Changes to a minibinder against a bacterial bS18 acetyltransferase

The target is the bacterial [ribosomal protein bS18]-alanine N-acetyltransferase, and the binder is a helical protein of 68 residues.

Target sequence: MMNNHGFTGVIIRPMETDDLPKVLDIEKQSFPIPWTYDMFCDELTRNKYARYFILEKDKEIIGYLGLWHKETSFHITNIAITEKFRREGYGGKLLKFVEKIGTTYKIEKISLEVRKSNYMAQNMYKKYGYRTKRIWKNYYREEREDALVMEKKLY

Starting binder: MKDLREIAKEILDKYAFYYDLAEEAEKLKEEGFSEEEIDEIIELIIELGYEEAKKRGKEEEWLALHSR

Backbone model:
Amino acid sequence: MMNNHGFTGVIIRPMETDDLPKVLDIEKQSFPIPWTYDMFCDELTRNKYARYFILEKDKEIIGYLGLWHKETSFHITNIAITEKFRREGYGGKLLKFVEKIGTTYKIEKISLEVRKSNYMAQNMYKKYGYRTKRIWKNYYREEREDALVMEKKLY
Amino acid sequence: MKDLREIAKEILDKYAFYYDLAEEAEKLKEEGFSEEEIDEIIELIIELGYEEAKKRGKEEEWLALHSR
Repeated sequence: MMNNHGFTGVIIRPMETDDLPKVLDIEKQSFPIPWTYDMFCDELTRNKYARYFILEKDKEIIGYLGLWHKETSFHITNIAITEKFRREGYGGKLLKFVEKIGTTYKIEKISLEVRKSNYMAQNMYKKYGYRTKRIWKNYYREEREDALVMEKKLY
Repeated sequence: MKDLREIAKEILDKYAFYYDLAEEAEKLKEEGFSEEEIDEIIELIIELGYEEAKKRGKEEEWLALHSR
């Protein structure tokens, strides 16, 4: 399995509340204003639209993805990879997974917001077929930074 | 005459801070709102939502939701 170019021992599985201590560690290193335990718990237990997933490598949690599934659309709410494993293709593996389950659920489109200044993430999304559809002015309030709304149509 | 502020408040009342703005924009387009009206409604949702979060002592939660 070493021929998978560094993806050996990688699985994606549903997130559970027992995962949250490690998820919070990654959250704190990834975002300037991290979500709290209670916010993740609410997503896992009270938000009927939420679907959250863990990315494991060699039985270690190295990232996660969250989305809202409403009728025929997915909206990605969270995607994070622990810093040690960034820029090694794991973000793209999460995006391919979302596309695969989107096909199963007959999803017509996947959307997300991304900072106008985050060129690396924007380039990754473009590589996977996302296109800018709208701009939310000053969406990121502390920086007064615009968000690009990027979308991929699946049919 | 449409009251764009009232439309933004209705969306906030329904979703609080957990709205999908791209989905709401698409619904508004299907209802016949212009792109300029949609942009204004989206700006109002964000601004009014932030002010409501501050009023409720939920400013940090709102900022976390809008920091991804």

The site spans the target's loop around Ile33 and Trp35, nearby helix and strand residues, and the stretch from Arg134 to Glu142. All structures and outcomes here are computed predictions, with nothing measured in an assay. Each trial changes binder residues in the parent, the best design so far, which stays in place unless a variant improves on it.

1. The variant with His66 to Leu and Ser67 to Asn is thought to be far less able to bind. In the parent, His66 ends helix 4 against the target's Tyr139, and Ser67 in the tail hydrogen-bonds with the target's Ile33 and Arg115. The variant cannot be placed reliably, so its contacts are unknown.

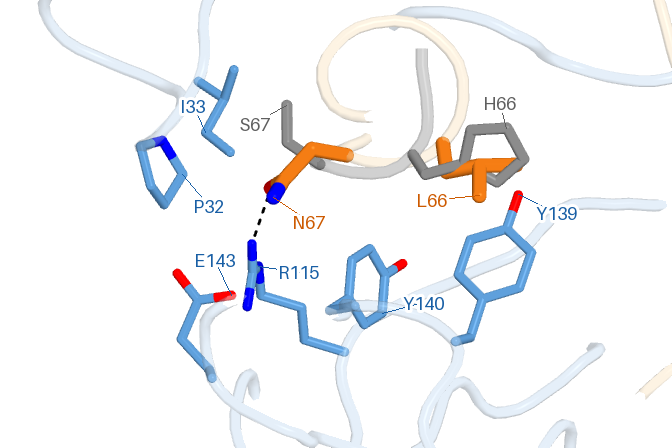
His66 to Leu and Ser67 to Asn near the target's Ile33, Arg115 and Tyr139, with old side chains gray, new ones orange and target residues blue. Throughout, dashed lines are the polar contacts of just the one model drawn; some don't hold up in repeat predictions, and the text doesn't count them.

2. Glu23 to Lys with Leu63 to Phe is expected to lower affinity sharply. Glu23 in helix 2 grazes the target's Lys70, and Leu63 in helix 4 rests on the target's Ile33. No dependable complex emerges; repulsion between lysines and crowding by the ring are both possible causes.

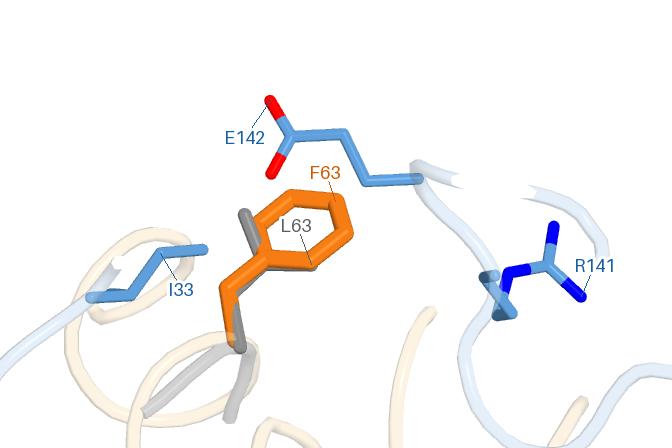
Leu63 to Phe beside the target's Ile33, Arg141 and Glu142.

3. Under Asp20 to Tyr, Ile42 to Phe and Tyr50 to Glu, predicted binding is impaired. The loop residue Tyr20 extends contact from the target's His75 to Trp68 and Lys70, and Phe42 in helix 3 adds the target's Arg134 to Trp136. Glu50 trades packing for a salt bridge with the target's Arg141, which loses the binder's Glu47 and Trp62. That rearrangement may outweigh the broader aromatic contact.

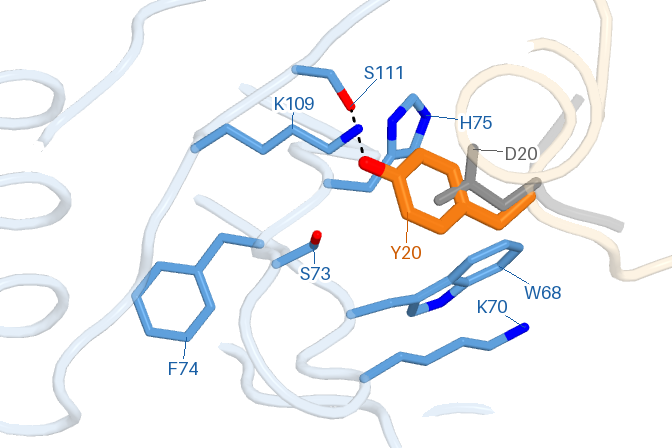
Asp20 to Tyr near the target's Trp68, Lys70 and His75.

4. Tyr18 to Phe, Glu61 to Asp and Leu65 to Val bring a loss in modelled binding. Phe18 gives up the tyrosine's contact with the target's Trp68. In helix 4, Asp61 hardly reaches the target's Met39, and Val65 only skims Trp35 and Met39, suggesting that these side chains are too short to cover that hydrophobic patch.

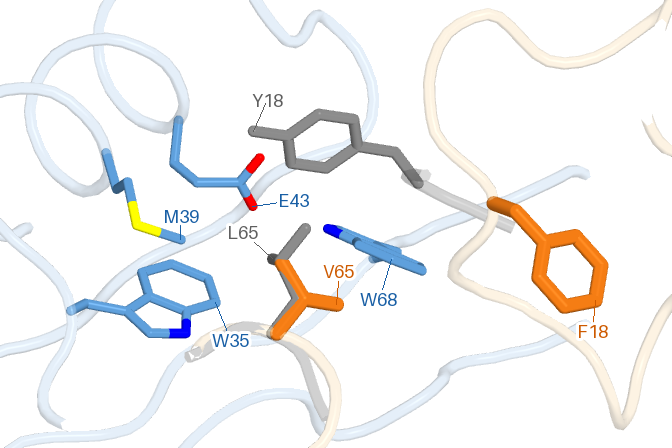
Tyr18 to Phe and Leu65 to Val with the target's Trp35, Met39 and Trp68.

5. Relative to the parent, Tyr50 to Gln with Ala64 to Val greatly weakens the predicted association. Tyr50 lies against the target's Arg141, while Ala64 nestles by the target's Trp35 and Met39, its backbone hydrogen-bonding to Trp35. The variant's position is uncertain. Branched valine may not fit so close an approach, though losing the tyrosine could matter as much.

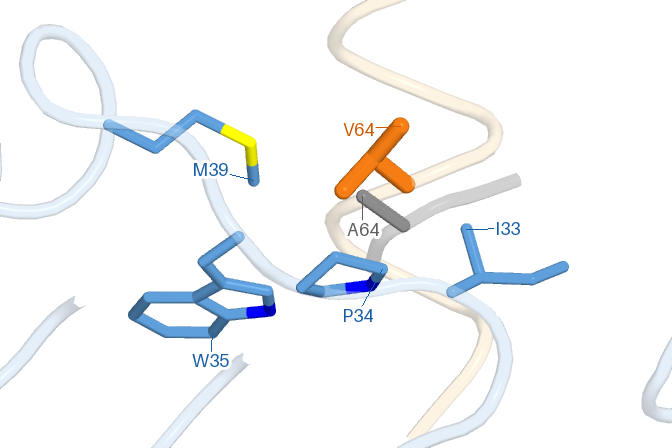
Ala64 to Val beside the target's Trp35 and Met39.

6. The variant with Tyr15 to Gly, Glu26 to Asp and Glu61 to His is thought to be better able to bind. Gly15 drops a faint loop contact with the target's Lys70, and His61 keeps the contact with the target's Met39. Asp26 in helix 2 retains a salt bridge to the target's Lys133 and adds one to Lys109. The pairing may help, although Asp26 and Glu23 now approach the target's acidic Glu151 and Glu71, respectively. All three changes enter the parent.

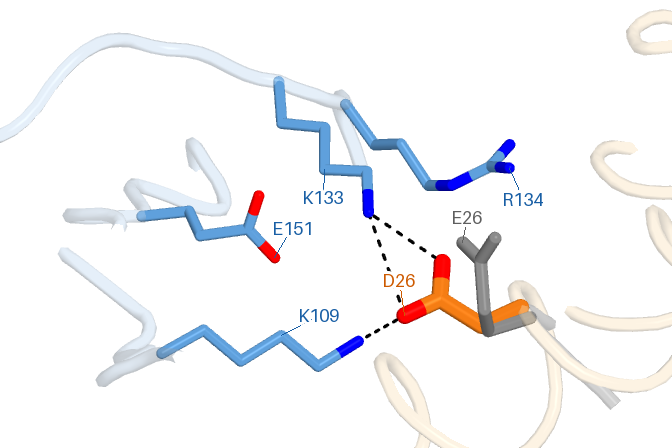
Glu26 to Asp among the target's Lys109, Lys133 and Glu151.

7. Tyr18 to Asn with Ser67 to Asp is expected to lower affinity. Asn18 only brushes the target's Trp68. Asp67 exchanges the serine's hydrogen bonds to the target's Ile33 and Arg115 for bonds to the backbone of Arg141 and Glu142, close to the like charge of Glu143. The binder's Arg68 also loses its bond to the target's Ile33, so the tail seems less well anchored.

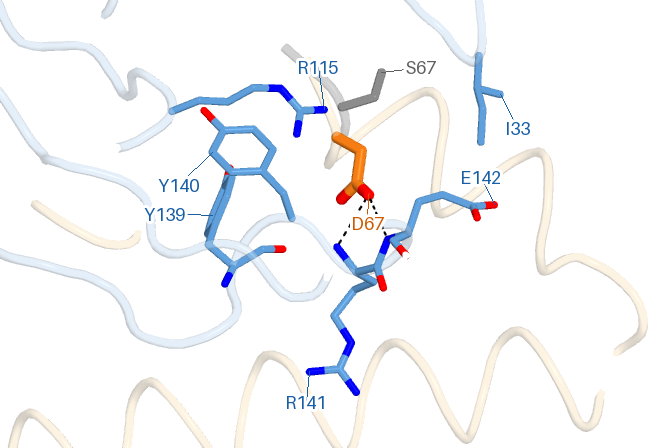
Ser67 to Asp between the target's Ile33, Arg115, Arg141 and Glu142.

8. Under Lys2 to Glu, Arg5 to His and Ser67 to Asp, predicted binding is severely impaired. Positions 2 and 5 make no lasting target contact before or after. Asp67 touches the target's Ile33 and Tyr140 but lacks the serine's hydrogen bonds and again nears Glu143, while the binder's Arg68 loses the same backbone bond. These contacts do not explain why the drop is larger here.

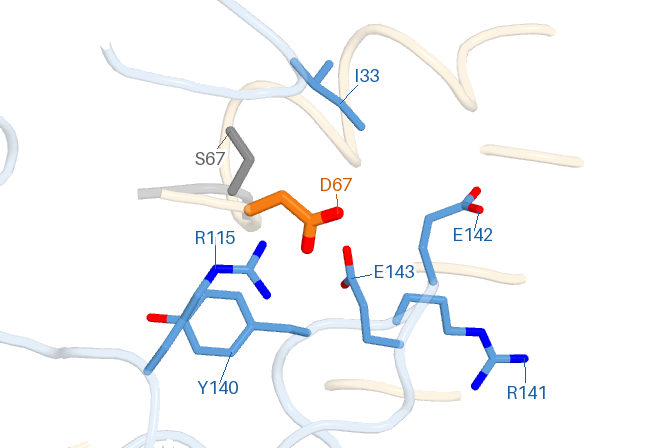
Ser67 to Asp near the target's Ile33, Tyr140 and Glu143.

9. Leu21 to Tyr and Asp26 to Tyr bring a gain in modelled binding. Tyr21 in helix 2 meets the target's Trp136 and Tyr139, as leucine does, and a ring may suit these aromatic partners better. Tyr26 leaves the interface, shedding both salt bridges and the nearby like charge. The binder's Asp39 gains a salt bridge to the target's Arg134, and its Ile46 reaches the target's Trp136. Both tyrosines are carried forward.

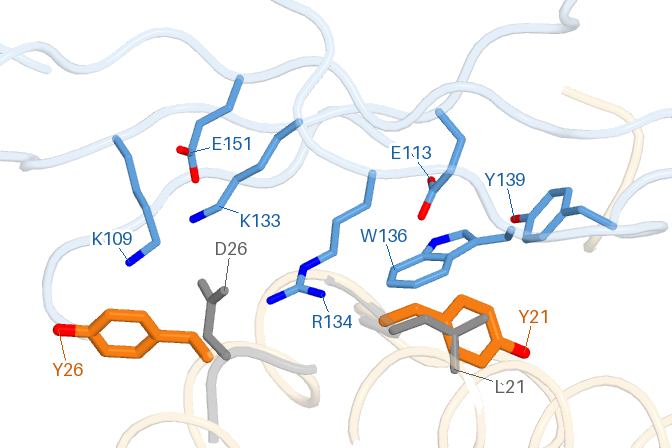
Leu21 to Tyr and Asp26 to Tyr with the target's Lys109, Lys133, Trp136 and Tyr139.

10. Relative to the parent, Tyr18 to Asn with Tyr21 to Leu greatly weakens the predicted association. Asn18 stays against the target's Trp68 and adds a hydrogen bond to the target's Glu43. Leu21 keeps the tyrosine's partners, but the binder's Ile46 slips off the target's Trp136. Looser packing there may contribute, though the contacts hardly account for so large a loss.

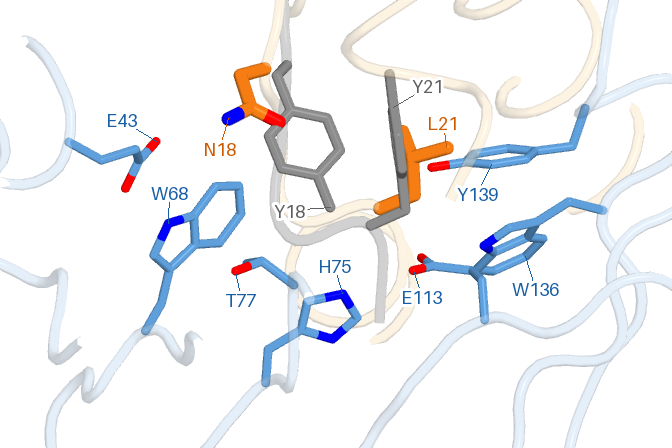
Tyr18 to Asn and Tyr21 to Leu near the target's Glu43, Trp68, Trp136 and Tyr139.

11. The variant with Asp20 to Tyr, Ala22 to Leu and Trp62 to Gln is thought to be much less able to bind. In the parent, Asp20 meets the target's Trp68 and His75, Ala22 lightly touches its Ser111, Trp136 and Val149, and Trp62 covers its Arg141. With no trustworthy placement, added bulk at 20 and 22 cannot be separated from losing the ring at 62.

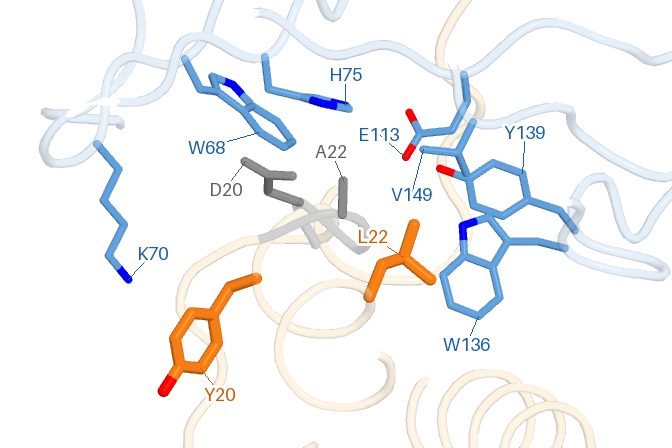
Asp20 to Tyr and Ala22 to Leu facing the target's Trp68, His75, Trp136 and Val149.

12. Ile46 to Met with Arg68 to Met is expected to lower affinity steeply. Met46 in helix 3 keeps the target's Tyr139 but loses Trp136. The terminal Arg68 forms a salt bridge with the target's Glu27, hydrogen-bonds to Ile33, Asn78 and Tyr140, and lies against Phe31 and Trp35. Met68 still finds packing and keeps the backbone bond to the target's Tyr140, but cannot supply arginine's charge or side-chain hydrogen bonds, the likeliest cause of the loss.

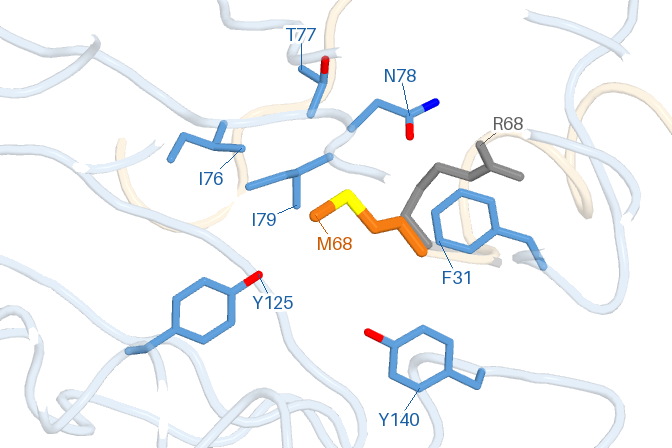
Arg68 to Met among the target's Phe31, Thr77, Asn78 and Tyr140.

13. Under Ala25 to Lys, Leu63 to Met and Ser67 to Arg, predicted binding is badly impaired. Ala25 sits against the target's Arg134, where lysine could be repelled. Leu63 touches the target's Ile33, Arg141 and Glu142, and arginine may be too large to replace Ser67 at the backbone of Ile33. The model cannot settle on an arrangement, so these remain guesses.

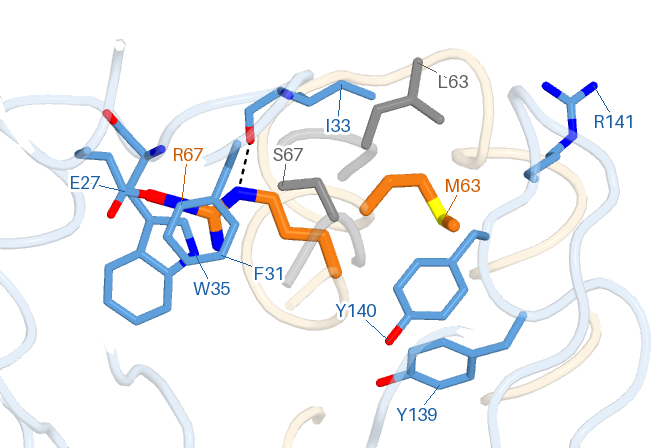
Leu63 to Met and Ser67 to Arg near the target's Ile33, Trp35 and Arg141.

14. Leu65 to Val and Ser67 to Asp bring a large loss in modelled binding. Valine again falls short of the target's Trp35 and Met39. Asp67 leaves the target's Ile33 for the backbone of Arg141 and Glu142, near Glu143. Both changes loosen contact around the same target loop, so their costs may add.

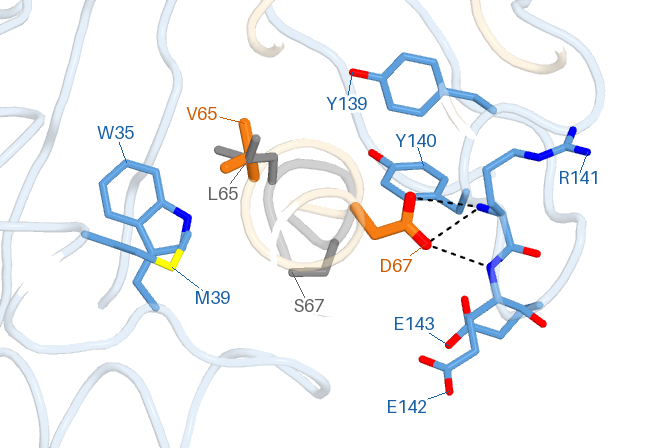
Leu65 to Val and Ser67 to Asp with the target's Trp35, Met39, Arg141 and Glu143.

15. Relative to the parent, Tyr18 to Asn with Ala22 to Thr strengthens the predicted association. Asn18 retains only light contact with the target's Trp68 and Lys70, and Thr22 extends alanine's glancing contacts to the target's His75 and Glu113. The binder's Asp20 leaves the target's His75 and forms a salt bridge with Lys70, which may explain the gain. Both changes are kept. Asn18 also appears in trials 7 and 10, so its worth seems to depend on the accompanying changes.

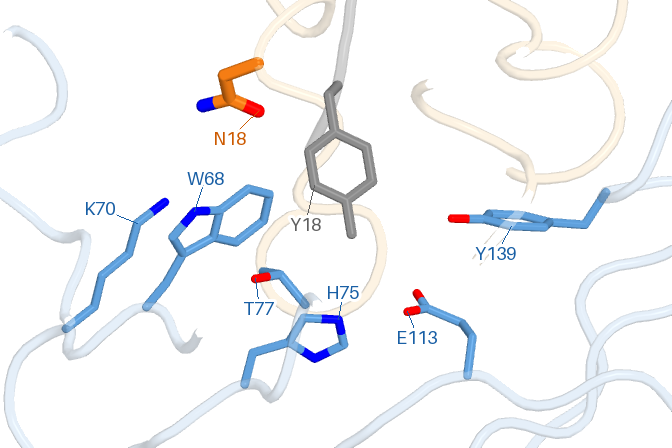
Tyr18 to Asn beside the target's Trp68 and Lys70.

16. The variant with Arg5 to His and Tyr21 to Leu is thought to be less able to bind. Position 5 in helix 1 stays clear of the target, and Leu21 still touches the target's Trp136 and Tyr139. Together with trials 9 and 10, this suggests that tyrosine fits this surface better, although the partners are the same and the change is never made alone.

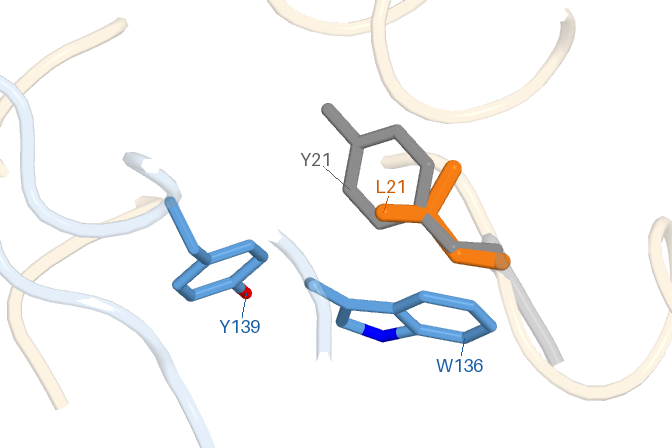
Tyr21 to Leu against the target's Trp136 and Tyr139.

17. Gly49 to Ala with Ser67 to Asp is expected to lower affinity. Neither residue at position 49 in helix 3 holds a target contact. Asp67 loses the hydrogen bond to the target's Ile33 and sits near Glu143, making it the more probable cause.

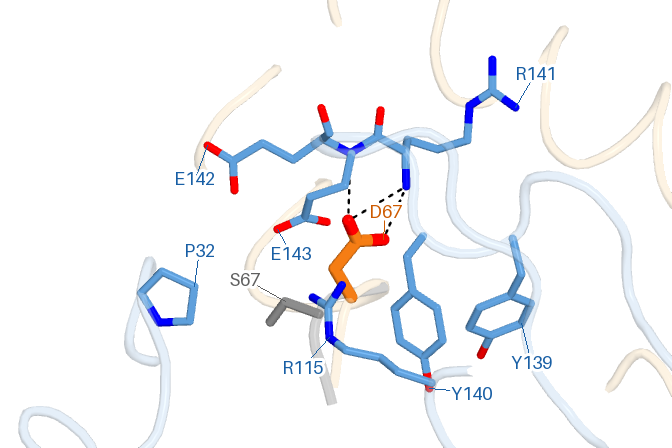
Ser67 to Asp near the target's Arg115, Tyr140 and Glu143.

18. Under Tyr21 to His, Thr22 to Asp and Glu35 to Phe, predicted binding is strongly impaired. His21 keeps the target's Trp136 but loses Tyr139, and Phe35 in helix 3 forfeits the salt bridge to the target's Arg134. Asp22 pairs with the target's Lys109 and Lys133, near Glu151, while the binder's Asp20 loses its bridge to the target's Lys70. The new charge pairs apparently do not repay these losses.

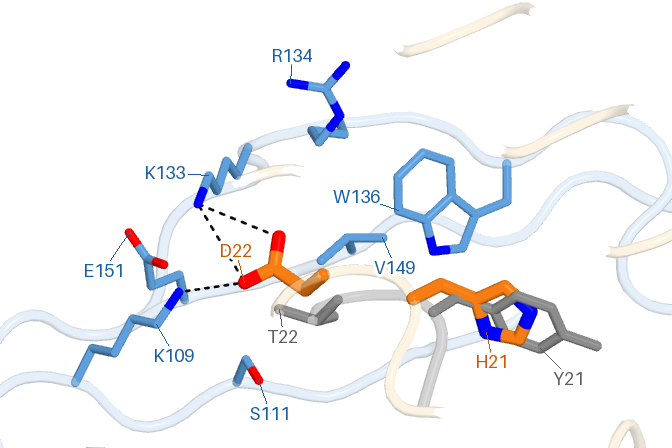
Tyr21 to His and Thr22 to Asp with the target's Lys109, Lys133, Trp136 and Glu151.

19. Arg5 to His and Ser67 to Asp bring a loss in modelled binding. His5 remains away from the interface. Asp67 gains a salt bridge to the target's Arg115 but lies near both Glu142 and Glu143, and neither it nor the binder's Arg68 keeps a hydrogen bond to the target's Ile33. Even with a positive partner, an acid seems poorly suited here.

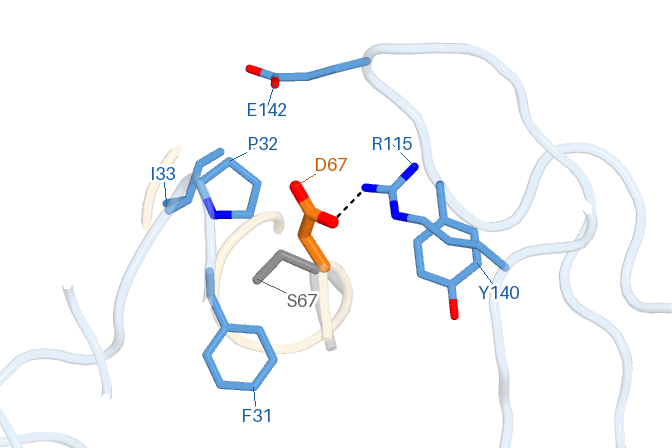
Ser67 to Asp beside the target's Pro32, Arg115 and Glu142.

The best design comes from trial 15. It carries Tyr15 to Gly, Tyr18 to Asn, Leu21 to Tyr, Ala22 to Thr, Glu26 to Tyr and Glu61 to His. It is predicted to bind far better than the start, with a confidently modelled interface.

Final binder: MKDLREIAKEILDKGAFNYDYTEEAYKLKEEGFSEEEIDEIIELIIELGYEEAKKRGKEEHWLALHSR

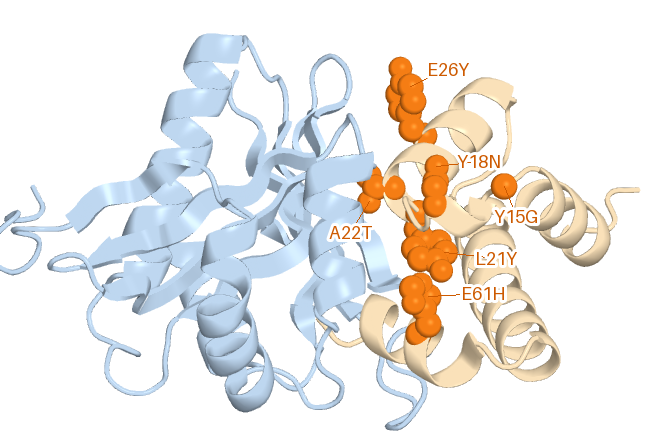
The final complex, with the target pale blue, the binder pale orange and side chains that differ from the start as orange spheres.

Since every trial combines changes, the preferences at single positions are inferences. The predictions favor keeping the binder's C-terminal end: Arg68 for its charge and hydrogen bonds around the target's Glu27, Ile33 and Asn78, and small, neutral Ser67 at the backbone of Ile33. In helix 4 they favor Leu63 on the target's Ile33, compact Ala64 and full-length Leu65 at its Trp35 and Met39, and His66 on its Tyr139.

Elsewhere they favor tyrosine at binder position 21 against the target's Trp136 and Tyr139, supported by Ile42 and Ile46, and the rings of Tyr50 and Trp62 against the target's Arg141. A modest side chain such as threonine suits position 22. Acids at 20 and 23 pair with the target's Lys70, and acids at 35 and 39 with its Arg134.

The predictions argue against aspartate at 67, which always lands near the target's Glu143, against shortening Leu65, and against removing the charge at 68. Salt bridges to the target's Lys109 and Lys133 appear dispensable, and added contacts seem not to help when they displace those that anchor the tail.